The surface our binder covers is a patchwork of loops and helices, with a stretch of nonpolar side chains bordered by charged ones. It belongs to a MIP18 family-like domain-containing protein from Burkholderiales.

Here is the target: MNESRAAAFARIPYEGPPEWREPVLNALARVVDPEIALTIVDVGLVYGVRLQDRIAAILLTTTSAACPLADSIADDVESELMQVLPAGWAVDLELTWTPEWTPERMSPAARKFMGW

And here is our starting design, a helical minibinder of 73 residues: GPPPSPLGRAGQADVFASEEKRREWIRYLWEAQAGRPIPDGDLEKHLAKLTSPSVYDMAVDEIKRDGRQAYAQ

The two are predicted to dock like this:
Amino acid sequence: MNESRAAAFARIPYEGPPEWREPVLNALARVVDPEIALTIVDVGLVYGVRLQDRIAAILLTTTSAACPLADSIADDVESELMQVLPAGWAVDLELTWTPEWTPERMSPAARKFMGW
Amino acid sequence: GPPPSPLGRAGQADVFASEEKRREWIRYLWEAQAGRPIPDGDLEKHLAKLTSPSVYDMAVDEIKRDGRQAYAQ
């Protein structure tokens, strides 16, 4: 895992068994926002992750409260997590805009790509 | 439908700003899927196809699939 990805992961609140943090965050880092052309981790759309009671609860946002979560993102999050989680786990997605997304949430890799 | 993301249009336009930006984007996306550096041959293959914004959606799908196959292998 390169330093840019590690920096992005460090900003995501995680509650759960420590051995699952990196596999779960790596799975999320494979999910691409098709409009932005960056992963949801690099854009800063992942507000939190909790693994408890065989549920992987993922708190997500979009870049504007007027934007719904694209079906492709929701489907990809579930698919990628089901590939890394043990049998019997479920994925729970919750969408929020509190706090509002700002460009400060973007990872160093995302800022470098955008030329910021 | 809802308005596009404030970043979406800018992100796609930046990809096609130069050949170097297209290489950086292919590397970024493929490596996000595979978890390892893209081989030069795979990079050049994707770059040869990434010729204009009109192929962007196809390129996203192809690079994701290729990188995910490399992860599984």

Every structure, and every rise or fall in binding, is a computational prediction that no measurement has confirmed. Each variant is built on the best design so far, the parent, and compared with it.

We begin with L7F+A32E+Y71W, which comes out far behind in the prediction. In the parent, L7 on helix 1 nestles among the target's I36, W101, M106 and W116. Binder A32, on helix 2, only grazes the target, and Y71, on helix 4, has no lasting contact. The variant cannot be placed reliably, so crowding by the larger side chains is only a guess.

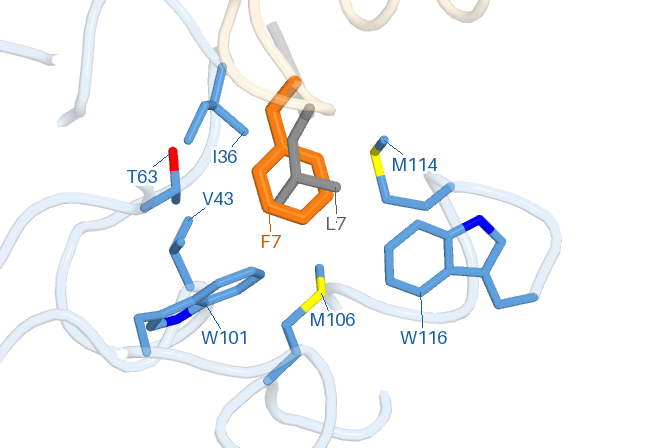
L7F, with the old side chain gray, the new one orange and target residues, including I36, W101, M106 and W116, blue. Throughout, dashed lines are the polar contacts of just the one model drawn; the text counts only contacts that most of the models share.

With L29F+Q33H, predicted affinity decreases. Both positions are on helix 2, where L29 lies against target V32, and Q33 rests on target R30 and hydrogen-bonds to its backbone. Rigid rings may suit these spots poorly, but we have no trustworthy model of the new complex to check.

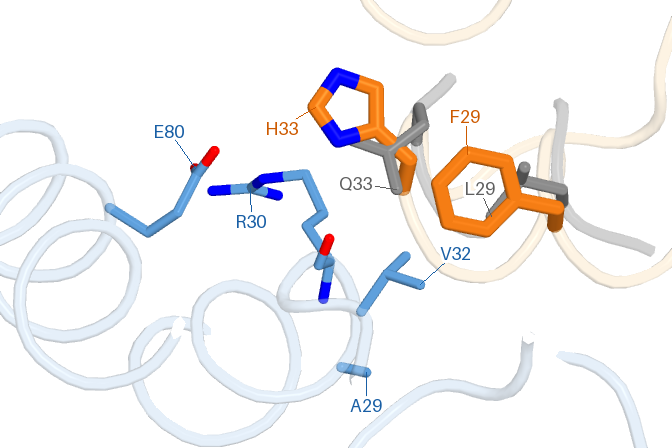
L29F+Q33H laid onto the parent's pose, near target R30 and V32.

G8Y+Q33Y+K64F also gives a predicted loss. Binder G8 lies just within reach of target E35 and I36, Q33 holds that backbone hydrogen bond, and K64 forms a salt bridge with target D76. Aromatic rings add bulk and remove a charge, but the variant's placement is too uncertain to say which matters.

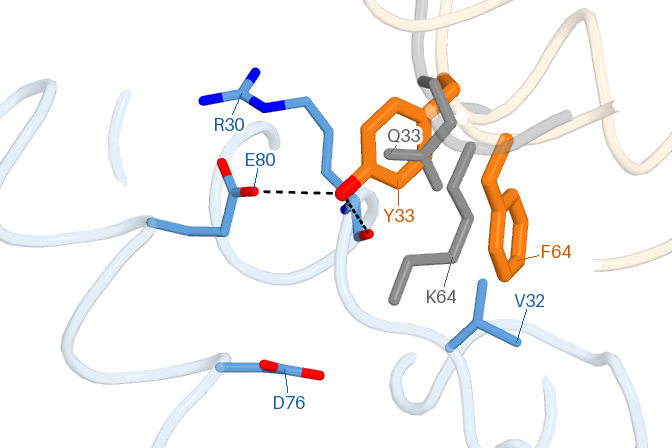
Q33Y+K64F beside target R30, V32, D76 and E80.

Now take L7A alone: computed binding stays about the same. Alanine gives up the leucine's contacts with target I36, W101, M106 and W116. Elsewhere, binder E24 meets target F113, while binder L29 leaves target V32. The contacts don't explain why losing so much packing costs so little. We keep the leucine.

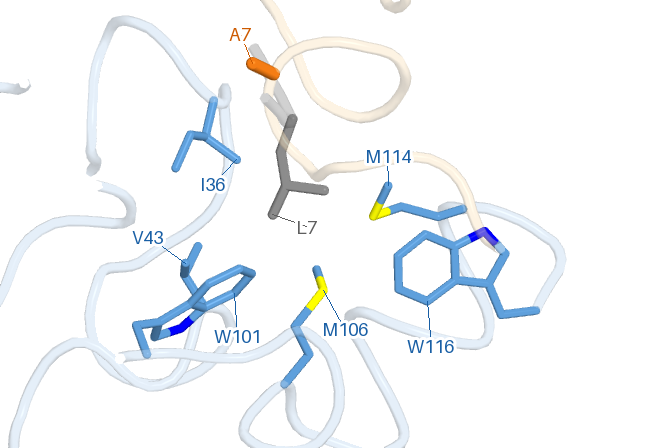
L7A among target I36, W101, M106 and W116.

P2D+K21Y comes out ahead in the prediction. Binder position 2, in the opening loop, makes no steady contact either way. On helix 2, tyrosine keeps the lysine's hydrogen bond to the backbone of target F113 and also packs against that residue. Binder E24 joins it there and gains a salt bridge to target K112, though binder Y56 loses its bond to the backbone of target P34. Better coverage of F113 is a plausible reason, and this becomes the parent.

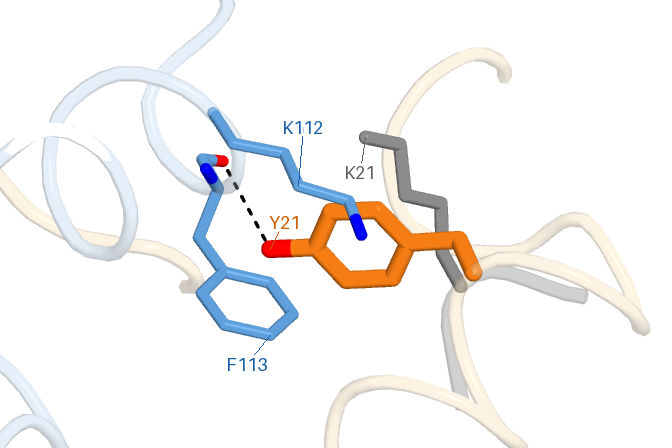
K21Y next to target K112 and F113.

S5F+E24D+Y71R is predicted to boost binding. In the binder's loop, serine only brushes target E35, whereas phenylalanine lies against target I36 and T63. The shorter D24 keeps the contacts with target K112 and F113. On helix 4, R71 forms a salt bridge with target E80 and leans on target R30, despite their like charges. Either the new packing or the new charge pair could be responsible, and all three mutations go forward.

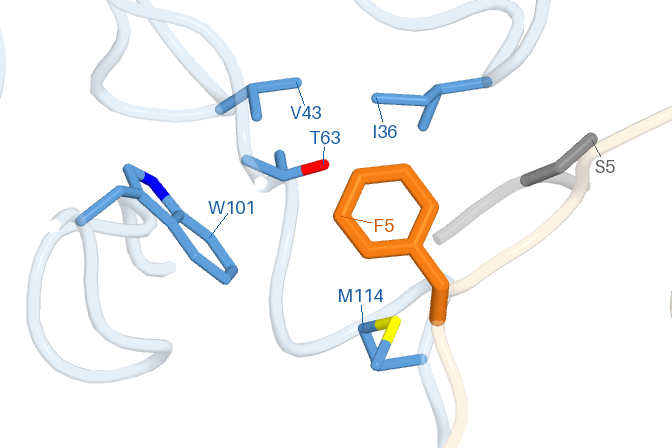
S5F near target I36 and T63, with the old binder laid onto the new pose.

With Y21R+Q33L, computed binding goes down. Arginine trades the tyrosine's packing on target F113 for a hydrogen bond to the backbone of target K112. Leucine still touches target R30 but has no side-chain amide to bond with its backbone. Binder F5 also slips off target I36, so several losses could contribute.

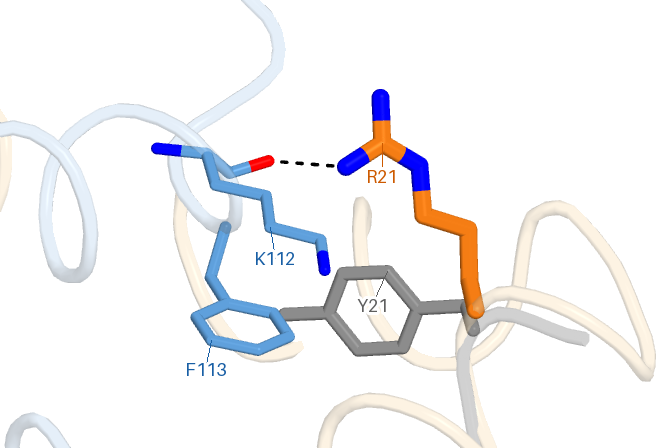
Y21R beside target K112 and F113.

G11L+D14E+W25Y falls behind the parent in the prediction. On helix 1, L11 now reaches target A37, L38 and F113, and E14 skims F113. On helix 2, Y25 keeps the tryptophan's hydrogen bond to the backbone of target A37 and its contact with F113, but stops packing against A37. The binder shifts: its L7 gains contacts, while its F5, P6 and K64 let go of target I36, M114 and D76, respectively. Those losses may outweigh the added packing.

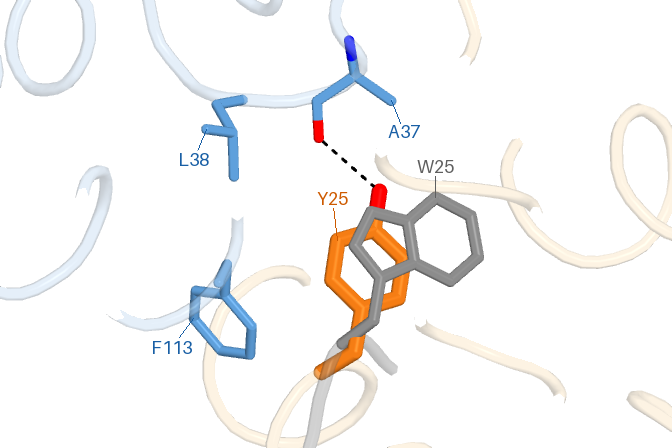
W25Y with target A37, L38 and F113.

F5S+D14E+Y21K brings a predicted gain. Two of these mutations restore starting residues, giving up the aromatic packing on target I36, T63 and F113, although K21 bonds to the F113 backbone. The longer E14 lies along target F113 and M114. As the binder resettles, its Q12 hydrogen-bonds to the backbone of target P34 and E35 and its L7 reaches target W101, while its D24 loses the salt bridge. Perhaps helix 1 is now better seated. Our new parent is the starting design with P2D+D14E+E24D+Y71R.

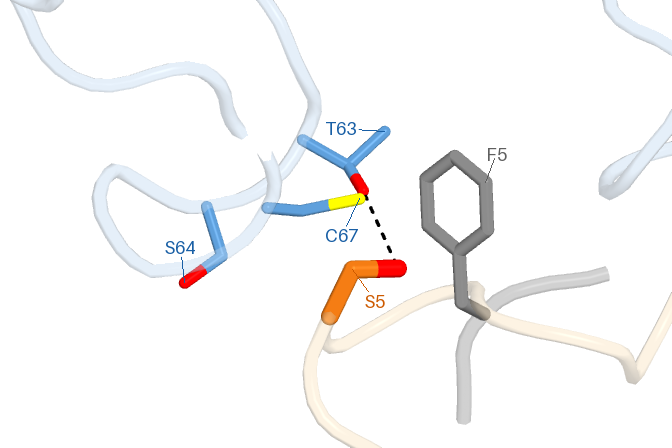
F5S near target T63, S64 and C67, with the old binder laid onto the new pose.

For L7Y+K21M+A32V, predicted affinity decreases sharply. Tyrosine leaves the leucine's partners W101, M106 and W116 and hydrogen-bonds to target D33. Methionine lies against target K112 and F113 without the lysine's backbone bond, and valine presses on target T39. The binder moves, and its Q12 loses its hydrogen bonds. The new contacts may come at the price of a poorer overall fit.

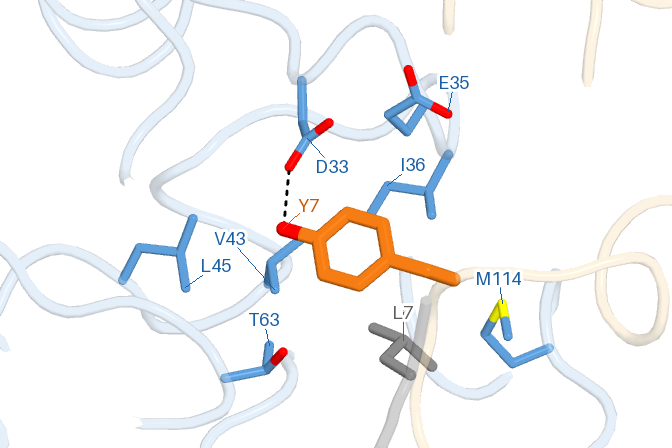
L7Y among target D33, E35, I36 and T63.

L29F+A32Q+R71I gives a large predicted loss. Phenylalanine still meets target V32, and the new glutamine hydrogen-bonds to target R5 and packs against target T39, where binder Y28 loses its own packing. Isoleucine cannot replace the salt bridge to target E80. The missing charge pair and crowding beside Y28 are both reasonable suspects.

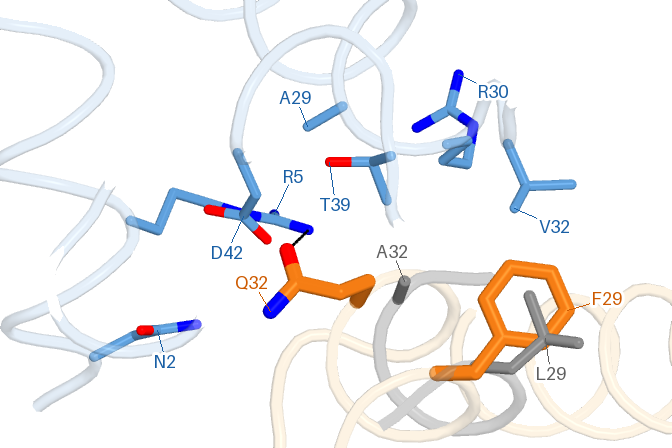
L29F+A32Q with target R5, V32 and T39.

R9E+Y28R+R71S is predicted to diminish binding greatly. Binder R9 sits at the fringe of target E35, where a glutamate might be repelled, and serine removes the charge that pairs with target E80. Then consider Y28 on helix 2: it packs against target L38, T39 and D42, and hydrogen-bonds to D42 and to both the side chain and backbone of T39. Arginine seems unlikely to reproduce that arrangement, though no dependable pose emerges to show us.

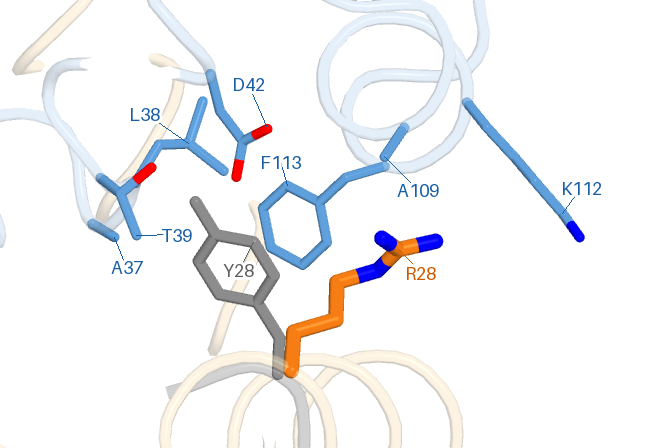
Y28R near target L38, T39 and D42.

With G8A+Q33A+K45R, computed binding goes down steeply. Binder A8 now touches target E35, and position 45, on helix 3, stays out of contact. Alanine at binder position 33 loses the hydrogen bond to target R30 and nearly all the packing. That is a likely cause, though the added methyl group at position 8 may also matter.

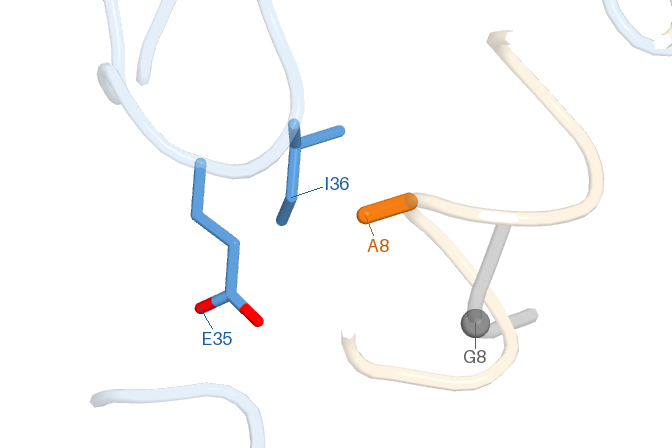
G8A beside target E35 and I36, with the old binder laid onto the new pose.

P4D+Y28R+R71N lands far behind in the prediction. Binder position 4 has no steady contact before or after. R28 abandons the tyrosine's network around target T39 and D42 and merely grazes target A109, while N71 loses target R30 and E80. Both variants with Y28R also remove R71, so we cannot divide the cost between them.

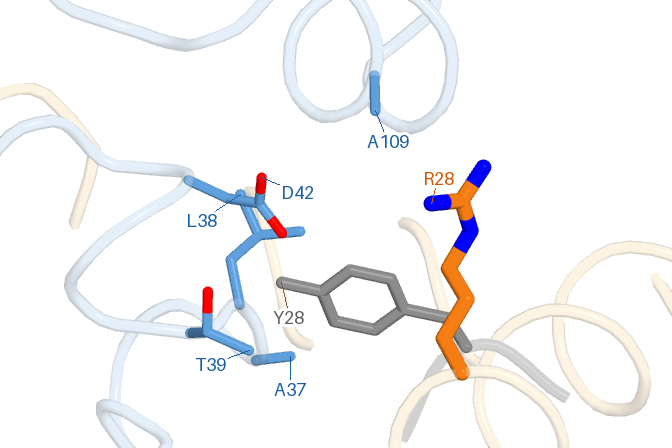
Y28R with target T39, D42 and A109.

L7R+K64M is a predicted loss. Arginine hydrogen-bonds to target T63 but gives up the leucine's nonpolar contacts, and methionine swaps the salt bridge with target D76 for packing on target V32. Binder Q12 loses its hydrogen bonds too. Since alanine is tolerated at position 7 in the starting design, any harm there may come from bringing bulk and charge to a greasy patch.

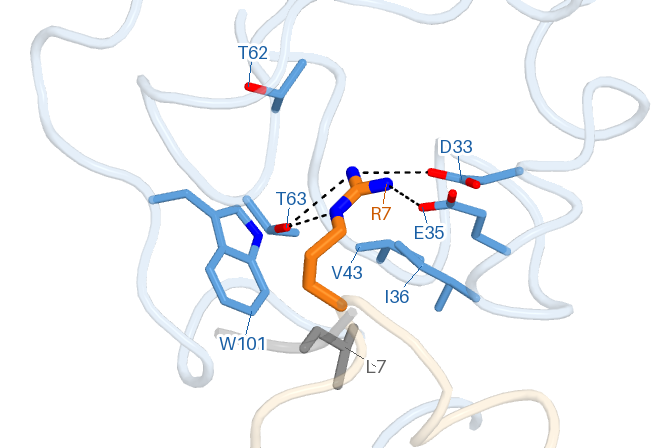
L7R near target I36, T63 and W101.

With G11L on its own, predicted affinity increases. Glycine has no side chain and scarcely reaches the target, whereas leucine packs against target L38, F113 and M114. The binder shifts, bringing its K21, V60 and K64 against target F113, A37 and V32, respectively, at the expense of the Q12 hydrogen bonds. Here we can credit one mutation, which probably fills a nonpolar gap and may also steady helix 1. We carry it forward.

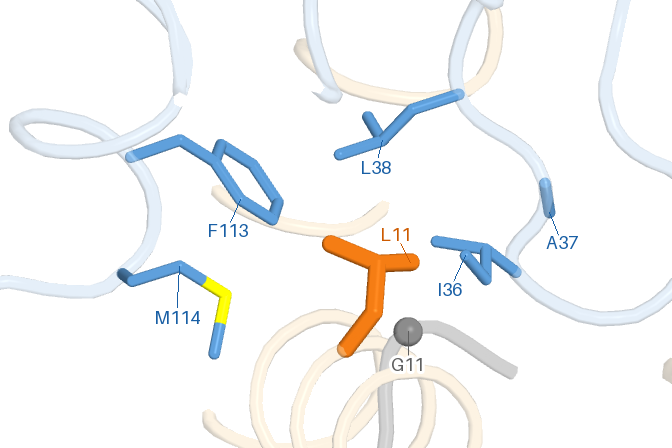
G11L among target L38, F113 and M114.

W25Y+Y56F comes out ahead in the prediction. Y25 preserves the hydrogen bond to the backbone of target A37 and the contact with target F113, but gives up packing on A37. On helix 4, F56 now packs against that same alanine, which the tyrosine only brushed. The two mutations may complement each other, which would fit W25Y appearing in a losing variant without Y56F. Both stay.

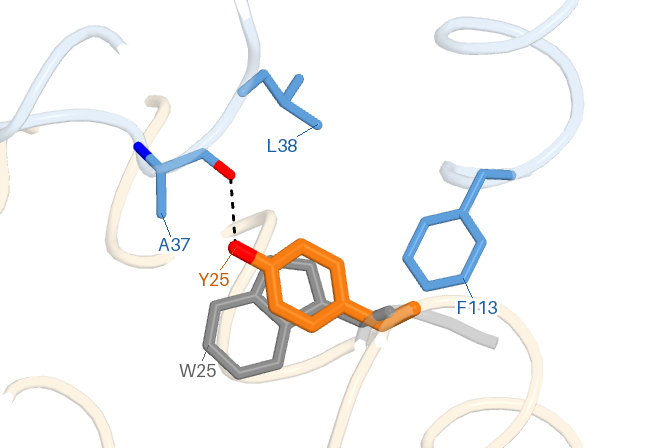
W25Y beside target A37, L38 and F113.

That gives us the best design of the series, P2D+G11L+D14E+E24D+W25Y+Y56F+Y71R, with a confidently modelled interface and predicted binding far better than the start's.

Here is its sequence: GDPPSPLGRALQAEVFASEEKRRDYIRYLWEAQAGRPIPDGDLEKHLAKLTSPSVFDMAVDEIKRDGRQARAQ

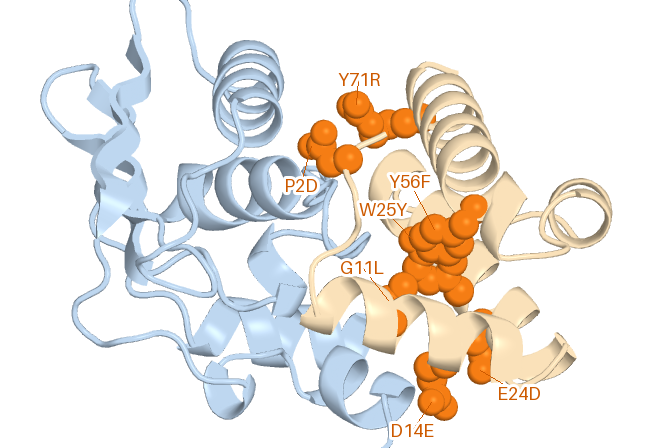
The final complex, with the target pale blue, the binder pale orange and side chains that differ from the start as orange spheres.

So what does this target want from a binder? The predictions favor covering its nonpolar patch at L38, F113 and M114. Leucine at binder position 11 is the clearest case, with E14, V15, K21, D24 and Y25 also gathered around F113. At target A37, they favor an aromatic hydrogen-bond donor at binder position 25, paired with phenylalanine at 56.

They also favor keeping the binder's polar anchors: tyrosine at 28 for target T39 and D42, glutamine at 33 for the backbone of target R30, and arginine at 71 for target E80. Leucine at binder position 7 suits the patch around target W101, although alanine does about as well in the starting design.

The changes to avoid on the binder appear to be aromatic or charged residues at 7, phenylalanine at 29, and anything larger than glycine at 8 or alanine at 32. These warnings, like the case for the polar anchors, rest on mutations made in groups, so hold them loosely: G11L belongs to a losing combination on one parent, yet alone on another it is a predicted gain.